The target is a bacterial 6-phospho-beta-glucosidase.

Target sequence: MSQKLKVVTIGGGSSYTPELLEGFIKRYHELPVSELWLVDVEGGKAKLDIIFDLCQRMIDNAGVPMKLYKTLDRREALKDADFVTTQLRVGQLPARELDERIH

Starting nanobody, numbered sequentially along the chain: QVQLVESGGGLVQPGGSLRLSCAASRSLSSFLSMGWYRQAPGKERESVASHFVRGKTAYADSVKGRFTISRDNAKNTVYLQMNSLKPEDTAVYYCTTISASSLDESWGQGTQVTVSS

In silico complex, binder last:
Amino acid sequence: MSQKLKVVTIGGGSSYTPELLEGFIKRYHELPVSELWLVDVEGGKAKLDIIFDLCQRMIDNAGVPMKLYKTLDRREALKDADFVTTQLRVGQLPARELDERIH
Amino acid sequence: QVQLVESGGGLVQPGGSLRLSCAASRSLSSFLSMGWYRQAPGKERESVASHFVRGKTAYADSVKGRFTISRDNAKNTVYLQMNSLKPEDTAVYYCTTISASSLDESWGQGTQVTVSS
């Protein structure tokens, strides 16, 4: 497969982001996510940095050619994004929505 | 559970054409990826064509320029137009999807394509 996909995760400093990443890693050969952007706000920066370091180690261990990015600048992240996920907090379990379901 | 039903396979002479259909039990907007794999006897499954979000597509090198993947959202159906068929294209063709909400993979039962003179 020669296609490359860019995914942006709004609220990427979530403790649920590693689980999402595992899903993309597992499906890499079928869904080649070459760029993953973790986006958060200033108030979430400390957790974003921790989650980013964990996710980078997961990508390195898996050996997939996925580049991981973190930013507080949503506009930078969303440029040319193929799909966008959000981490919504509902009760005790997180709810995930993919914003690219607008078709 | 997503149900995927392939149709349109059959016997065709070299140089001929076939169009495969895959009817899905859910809206196609619920998938990040919709695609076709094939498996010839004694060989491993290989990806043939994929349709991603935002109209992005990918093809195996062996089918580029001959096969075209497309979809009809109103019918929840993905198509594979196969032109200039060769004996090497003989295989069982499977429709596959990756769910947008769970990243689960689903497979159809397959449809046989045989290219023979």
């Amino acid at each position: 497969m020669s296609q490359k996909l860019k995914v942006v995760t709004i609220g990427g400093g979530s403790s649920y982001t590693p689980e999402l990443l595992e899903g993309f890693i597992k499906r890499y050969h079928e869904l080649p996510v070459s760029e993953l952007w973790l986006v958060d706000v200033e108030g979430g920066k400390a957790k974003l940095d921790i989650i980013f370091d964990l996710c980078q180690r997961m990508i390195d261990n898996a050996g997939v050619p996925m580049k991981l990015y973190k930013t507080l600048d949503r506009r930078e992240a969303l440029k040319d994004a193929d799909f966008v996920t959000t981490q919504l907090r509902v009760g005790q379990l997180p709810a995930r929505e993919l914003d690219e379901r607008i078709h | 559970q997503v149900q995927l039903v392939e149709s349109g396979g059959g016997l065709v002479q070299p140089g001929g054409s076939l169009r495969l259909s895959c009817a899905a039990s859910r809206s196609l907007s619920s998938f990040l990826s919709m695609g076709w794999y094939r498996q010839a006897p004694g060989k491993e499954r290989e990806s043939v064509a994929s349709h991603f979000v935002r109209g992005k597509t990918a093809y195996a090198d062996s089918v580029k320029g001959r096969f075209t993947i497309s979809r009809d959202n109103a019918k929840n159906t993905v198509y594979l137009q196969m032109n200039s068929l060769k004996p090497e294209d003989t295989a069982v063709y499977y429709c596959t999807t990756i769910s947008a909400s769970s990243l689960d993979e689903s497979w159809g039962q397959g449809t046989q394509v045989t290219v023979s003179s």

All structures and outcomes here are computed predictions; no binding has been measured.

The first variant carries S101R, at a serine in the binder's CDR3 loop with no stable target contact. The predicted interaction is essentially unaffected, so the starting design remains the current lead. The arginine only grazes target R89, probably too little to matter.

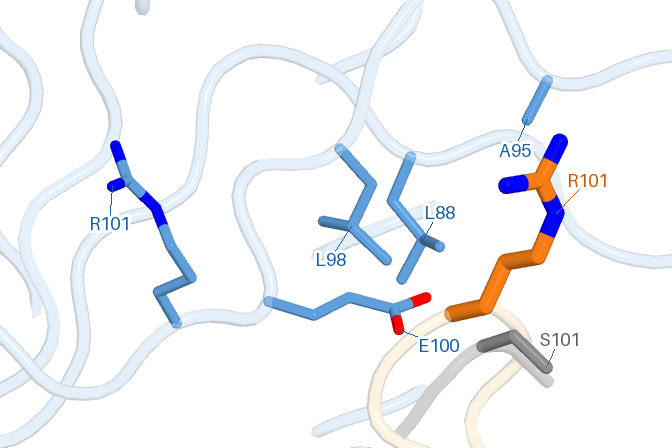
S101R near target L88, L98 and E100, with the old side chain gray, the new one orange and target residues blue. Throughout, dashed lines are the polar contacts of just the one model drawn; some don't hold up in repeat predictions, and the text doesn't count them.

F52Y+R54S alters CDR2. Binder F52 rests against target Q3, L5, L31 and P32, while binder R54 forms a salt bridge with target D82 and a hydrogen bond to the backbone of target A81. The pair favors predicted binding and becomes the current lead. The tyrosine keeps the same four partners, and the serine hydrogen-bonds to target D82. The pose shifts, and binder V53 leaves that aspartate. A shorter side chain may let the loop settle better, though this variant cannot separate the two substitutions.

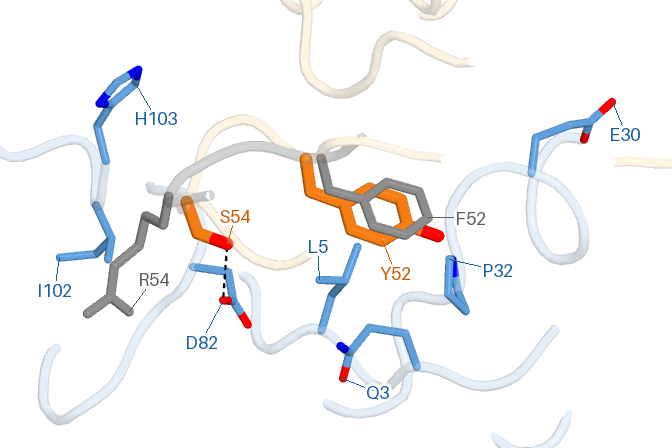
F52Y+R54S with target Q3, L5, P32 and D82.

K56D+I98N+L103D spans two loops. Binder K56 touches target Q3, hydrogen-bonds to the target K4 backbone and pairs with target D82. Binder I98 meets target R27, E30 and L31, and binder L103 lies against target G23 and F24. Relative to the current lead, predicted binding deteriorates sharply. No reliable pose emerges. Plausibly, one new aspartate repels target D82, while the other substitutions put polar groups where hydrocarbon suits the surface.

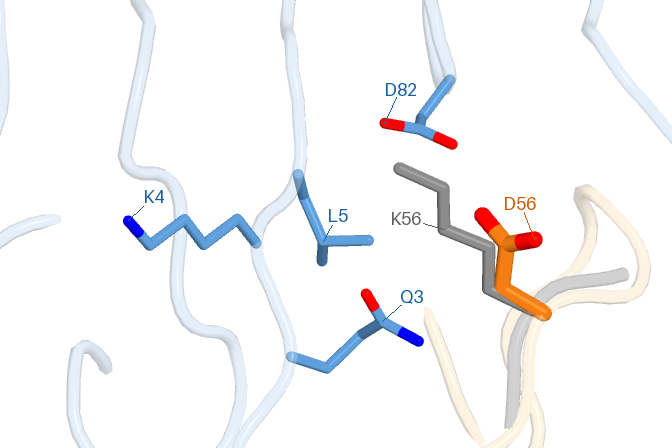
K56D overlaid on the earlier design's pose, with target Q3, K4 and D82.

S54D replaces the binder serine that hydrogen-bonds to target D82. The variant is predicted to be strongly affinity-lowering and is dropped. It cannot be placed on the target with confidence, but a likely cause is that two negatively charged carboxylates would face each other.

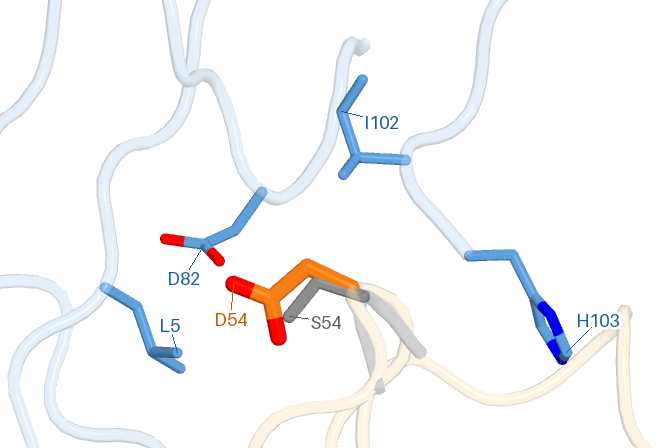
S54D overlaid on the earlier design's pose, with target D82 and H103.

Y52I+I98R changes the binder ring covering target Q3, L5, L31 and P32, and the isoleucine beside target R27, E30 and L31. The modelled interaction suffers badly, and the binding geometry becomes uncertain. Isoleucine lacks the ring's broad face, and arginine may be repelled by target R27; either could be responsible.

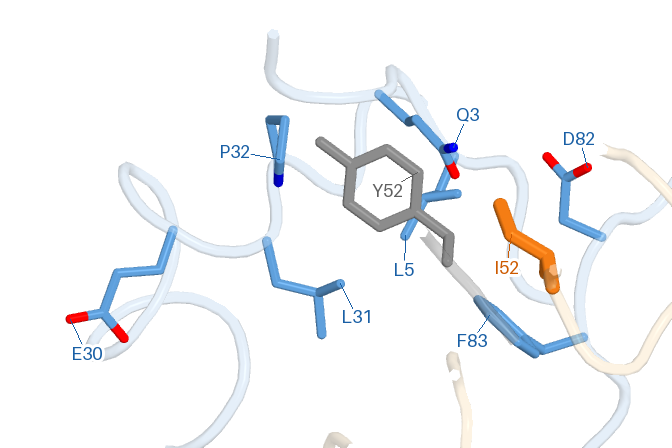
Y52I with target Q3, L5, L31 and P32.

A58F enlarges a CDR2 alanine that lightly brushes target M1, S2 and Q3. The substitution strongly disfavors predicted binding. The phenylalanine does reach target Q3, but binder S47 loses its contact with target M1. The ring probably crowds the target's N-terminal end away from the nanobody framework.

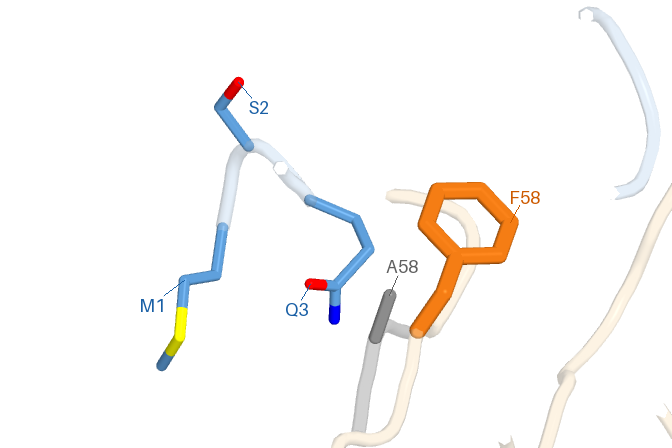
A58F with target M1, S2 and Q3.

S33F+L103F introduces two rings. Binder S33, in CDR1, skims target E30 and L31, while binder L103 sits on target G23 and F24 and hydrogen-bonds through its backbone to target R27. Computed binding falls far below that of the current lead. With no dependable pose to inspect, excess bulk at one or both sites is only a guess.

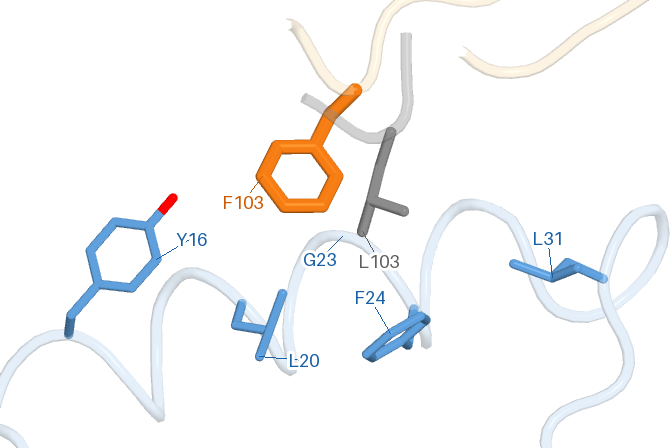
L103F overlaid on the earlier design's pose, with target L20, G23 and F24.

A58V+D104E modifies two marginal contacts: binder A58 with the target's first three residues, and binder D104 with target R27. The variant is expected to lower affinity greatly, and its placement is unresolved. Branched valine might crowd the target's N-terminus, although the longer acidic side chain could also contribute.

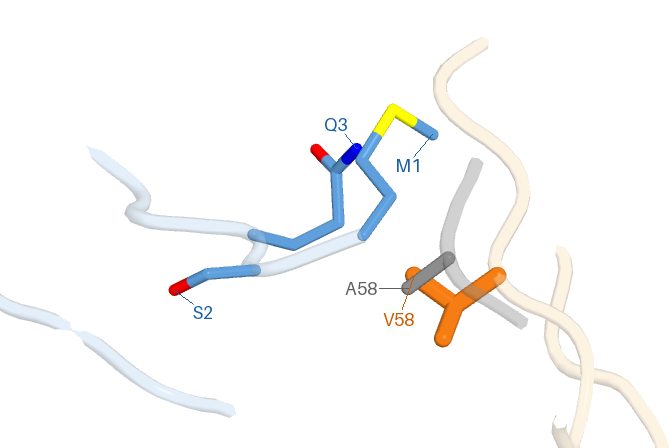
A58V with target M1, S2 and Q3.

E105L removes a CDR3 glutamate that forms a salt bridge with target R27 but also sits near the like charge of target E30. The predicted interaction benefits, and this variant becomes the current lead. Leucine nestles against both target residues. Binder S33 gains a hydrogen bond to the target E30 backbone, while binder Y37 loses contact with that residue. Relieving repulsion apparently outweighs losing the salt bridge, and the hydrocarbon stems of arginine and glutamate can offer leucine a useful surface.

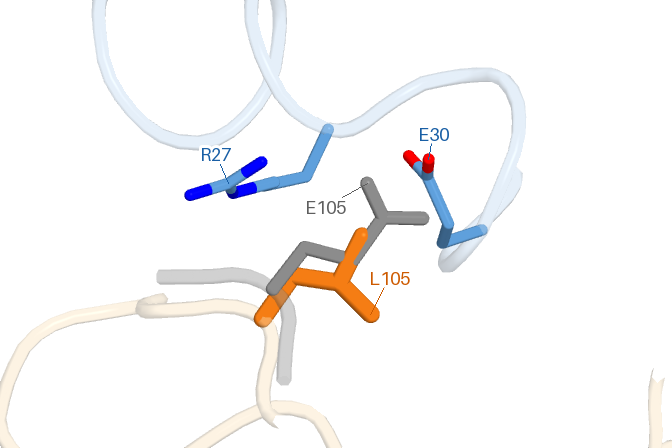
E105L with target R27 and E30.

L28W+A58F involves binder L28, which has no lasting target contact, and binder A58, now resting on target M1. Together the substitutions heavily disfavor modelled binding. Tryptophan finds no partner, and phenylalanine again meets target Q3 as binder S47 loses target M1. The hydrogen bond from binder S33 also disappears. Given its earlier result alone, A58F is the likelier cause.

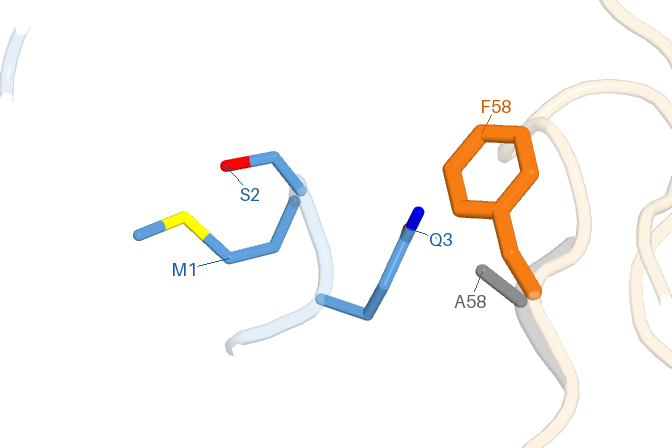
A58F beside target M1, S2 and Q3.

In S50E+Y52N+L105M, the outgoing serine just reaches target M1, the tyrosine covers target Q3, L5 and P32, and the leucine lies along target R27 and E30. Against the current lead, predicted binding deteriorates severely, leaving no trustworthy pose. Losing the aromatic surface is a plausible reason, but the added charge and the more flexible methionine cannot be excluded.

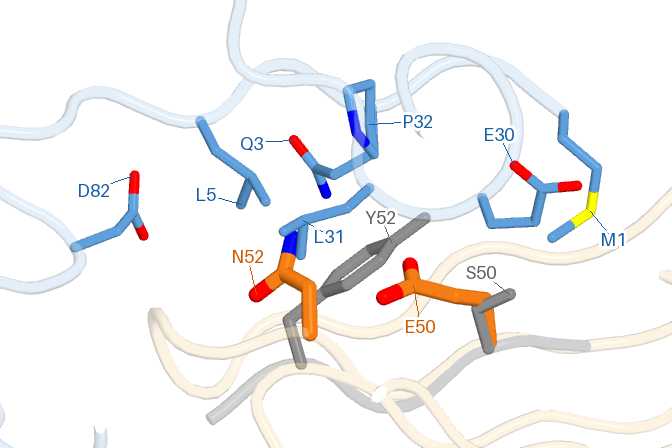
S50E+Y52N overlaid on the earlier design's pose, with target M1, Q3, L5 and P32.

S54R restores the binder's original arginine in place of the serine bonded to target D82. The variant is predicted to be affinity-lowering, so serine stays. Arginine recovers its salt bridge and hydrogen-bonds to the target D80 backbone, and binder V53 returns to target D82, yet binder S47 loses target M1. Accommodating the long side chain may compromise the fit elsewhere. This reversal suggests that R54S contributes to the earlier gain.

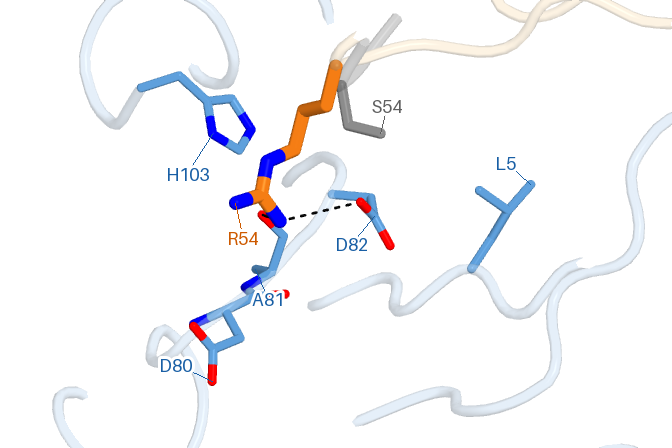
S54R with target D80, A81 and D82.

A100W puts a large ring at a CDR3 position with no consistent target contact. The computed interaction suffers. Tryptophan lies against target F83, G91 and Q92, but binder S33 loses its hydrogen bond to the target E30 backbone. The new contacts may come at the price of disturbing the existing fit.

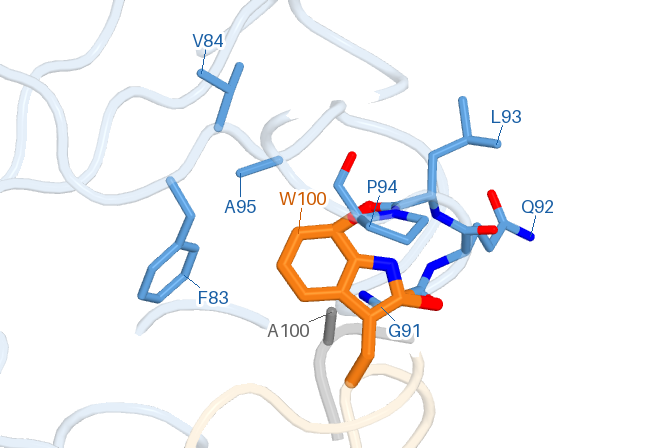
A100W with target F83, G91 and Q92.

S29G+S54T+L103Q replaces a binder serine with no regular partner, the serine bonded to target D82, and the leucine on target G23 and F24. The combination strongly disfavors predicted binding, and no clear docking arrangement is found. Glutamine's amide may suit the leucine's nonpolar patch poorly, though added flexibility at binder position 29 or branching at 54 could matter too.

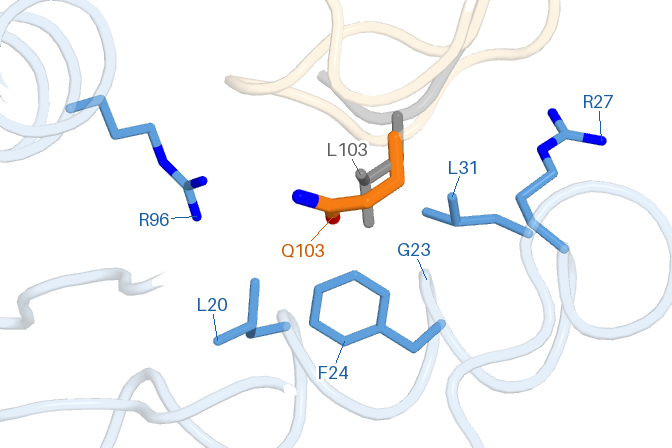
L103Q with target L20, G23, F24 and R27.

V53Q+A100L changes the binder valine touching target F83 and the alanine that lacks a steady contact. Expected binding drops steeply from the current lead. Glutamine still touches target F83, and leucine finds no stable partner. The pose shifts: binder I98 trades target R27 for L31, binder A58 leaves target M1, and binder S33 loses its hydrogen bond. The cost seems to be spread across the interface.

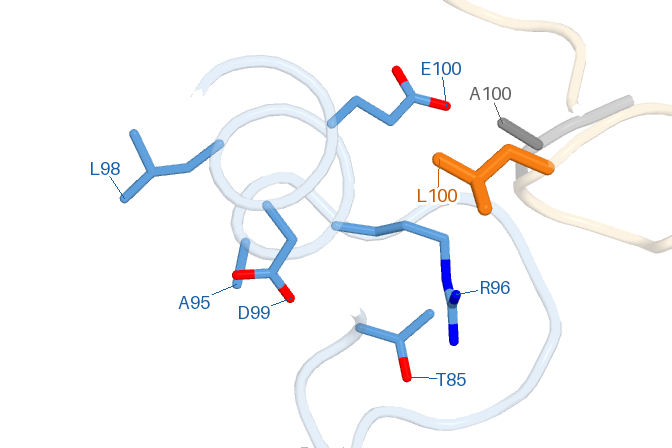
A100L with target A95, R96 and L98.

I98V+S99L+S101R reworks CDR3, where binder I98 contacts target R27 and E30 and neither serine steadily engages the target. The variant is predicted to be affinity-enhancing, and all three substitutions pass into the current lead. Valine retains target E30, leucine makes no persistent contact, and arginine only brushes target L88. Meanwhile, framework Y37 of the binder regains target E30 and hydrogen-bonds to it. The smaller valine may make room for this, but no single substitution can be credited, and S101R alone is about neutral in the starting design.

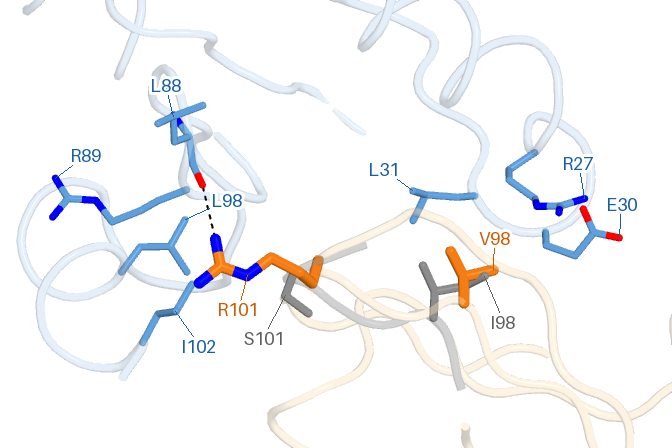
I98V+S101R with target R27, E30 and L88.

Y52V shrinks the binder residue spanning target Q3, L5, L31 and P32. The predicted interaction suffers greatly. Valine keeps only target L5, and binder K56 and T57 lose their contacts with target Q3, although binder A58 picks one up. This single substitution suggests that the ring both covers a wide patch and holds its neighbors in register.

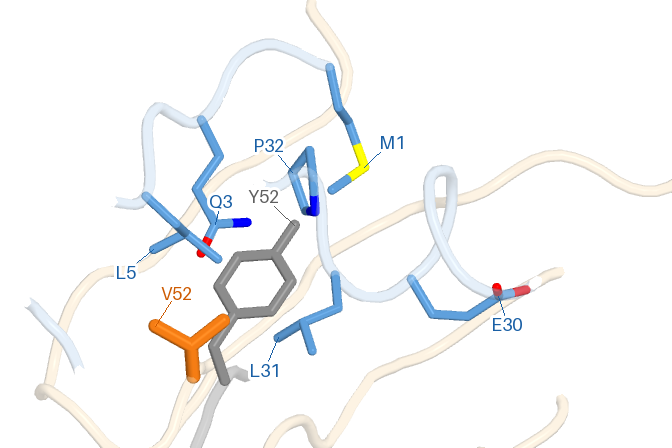
Y52V with target Q3, L5, L31 and P32.

A100L is next tried alone, with the binder alanine now in faint contact with target V90. The substitution disfavors modelled binding and is not kept. Leucine reaches target L98, so the contacts do not explain the decline. As with tryptophan, extra bulk may strain the loop.

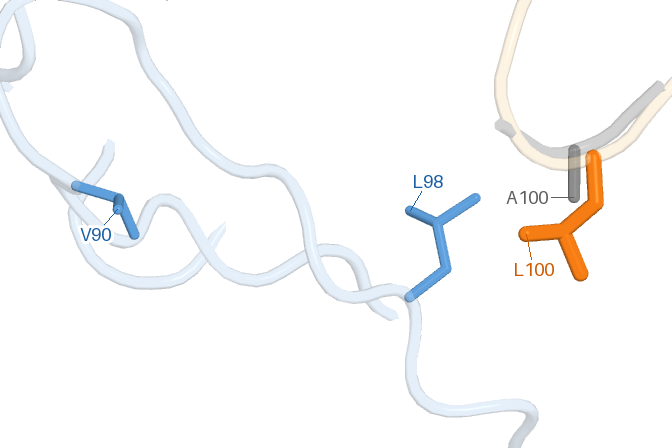
A100L with target V90 and L98.

L32F+A100I enlarges the CDR1 leucine resting on target L31 and F83, along with the alanine grazing target V90. Relative to the current lead, predicted binding deteriorates greatly. Phenylalanine adds target F24, and isoleucine meets target F83 and L98. However, binder Y37 loses its hydrogen bond to target E30, binder S47 loses target M1, and binder Y52 loses target Q3. The larger pair probably wedges the surfaces out of alignment.

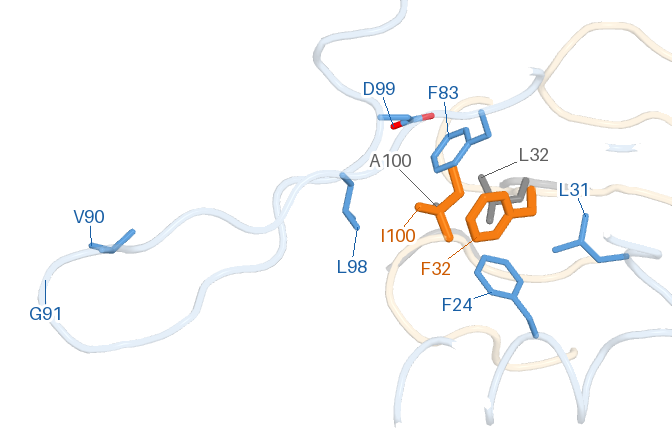
L32F+A100I with target F24, L31, F83 and L98.

The best design overall carries F52Y+R54S+I98V+S99L+S101R+E105L. It is predicted to bind far better than the starting nanobody, with a confidently modelled interface.

Final sequence: QVQLVESGGGLVQPGGSLRLSCAASRSLSSFLSMGWYRQAPGKERESVASHYVSGKTAYADSVKGRFTISRDNAKNTVYLQMNSLKPEDTAVYYCTTVLARSLDLSWGQGTQVTVSS

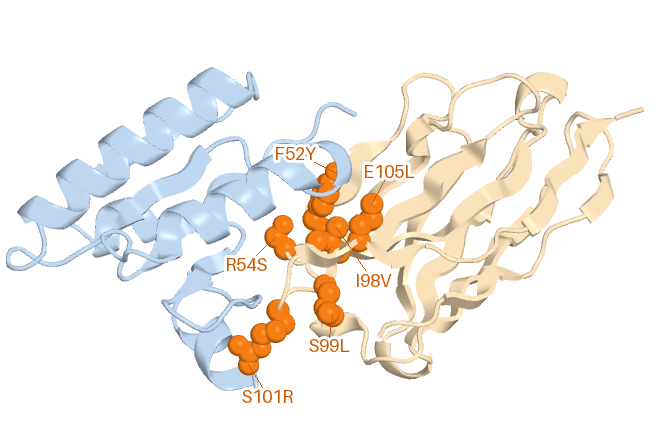
The final complex, with the target pale blue, the binder pale orange and side chains that differ from the start as orange spheres.

Against this target, the predictions favor a CDR2 that engages both the N-terminal segment and D82 of the target. Binder position 52 does best with an aromatic ring spanning target Q3, L5, L31 and P32. Target D82 is well served by a small hydrogen-bonding serine at binder position 54 and a lysine at 56, while the backbone of binder T57 holds target Q3. A small alanine at binder position 58 appears to leave room for target M1 against binder S47.

Across the rest of the interface, the predictions favor moderately sized aliphatic side chains: binder L32 on target L31 and F83, binder V53 on target F83, binder L103 on target G23 and F24, and binder V98 and L105 around target E30. That glutamate also accepts hydrogen bonds from binder Y37 and, through its backbone, binder S33.

The predictions argue against negative charge near target D82 or E30, against removing the ring at binder position 52, and against enlarging the alanines at 58 and 100. Polar or aromatic replacements for binder L103 also fare poorly, though they appear only alongside other substitutions. A larger side chain that adds local contacts often costs established ones elsewhere, so each substitution is best judged by the fit of the whole interface.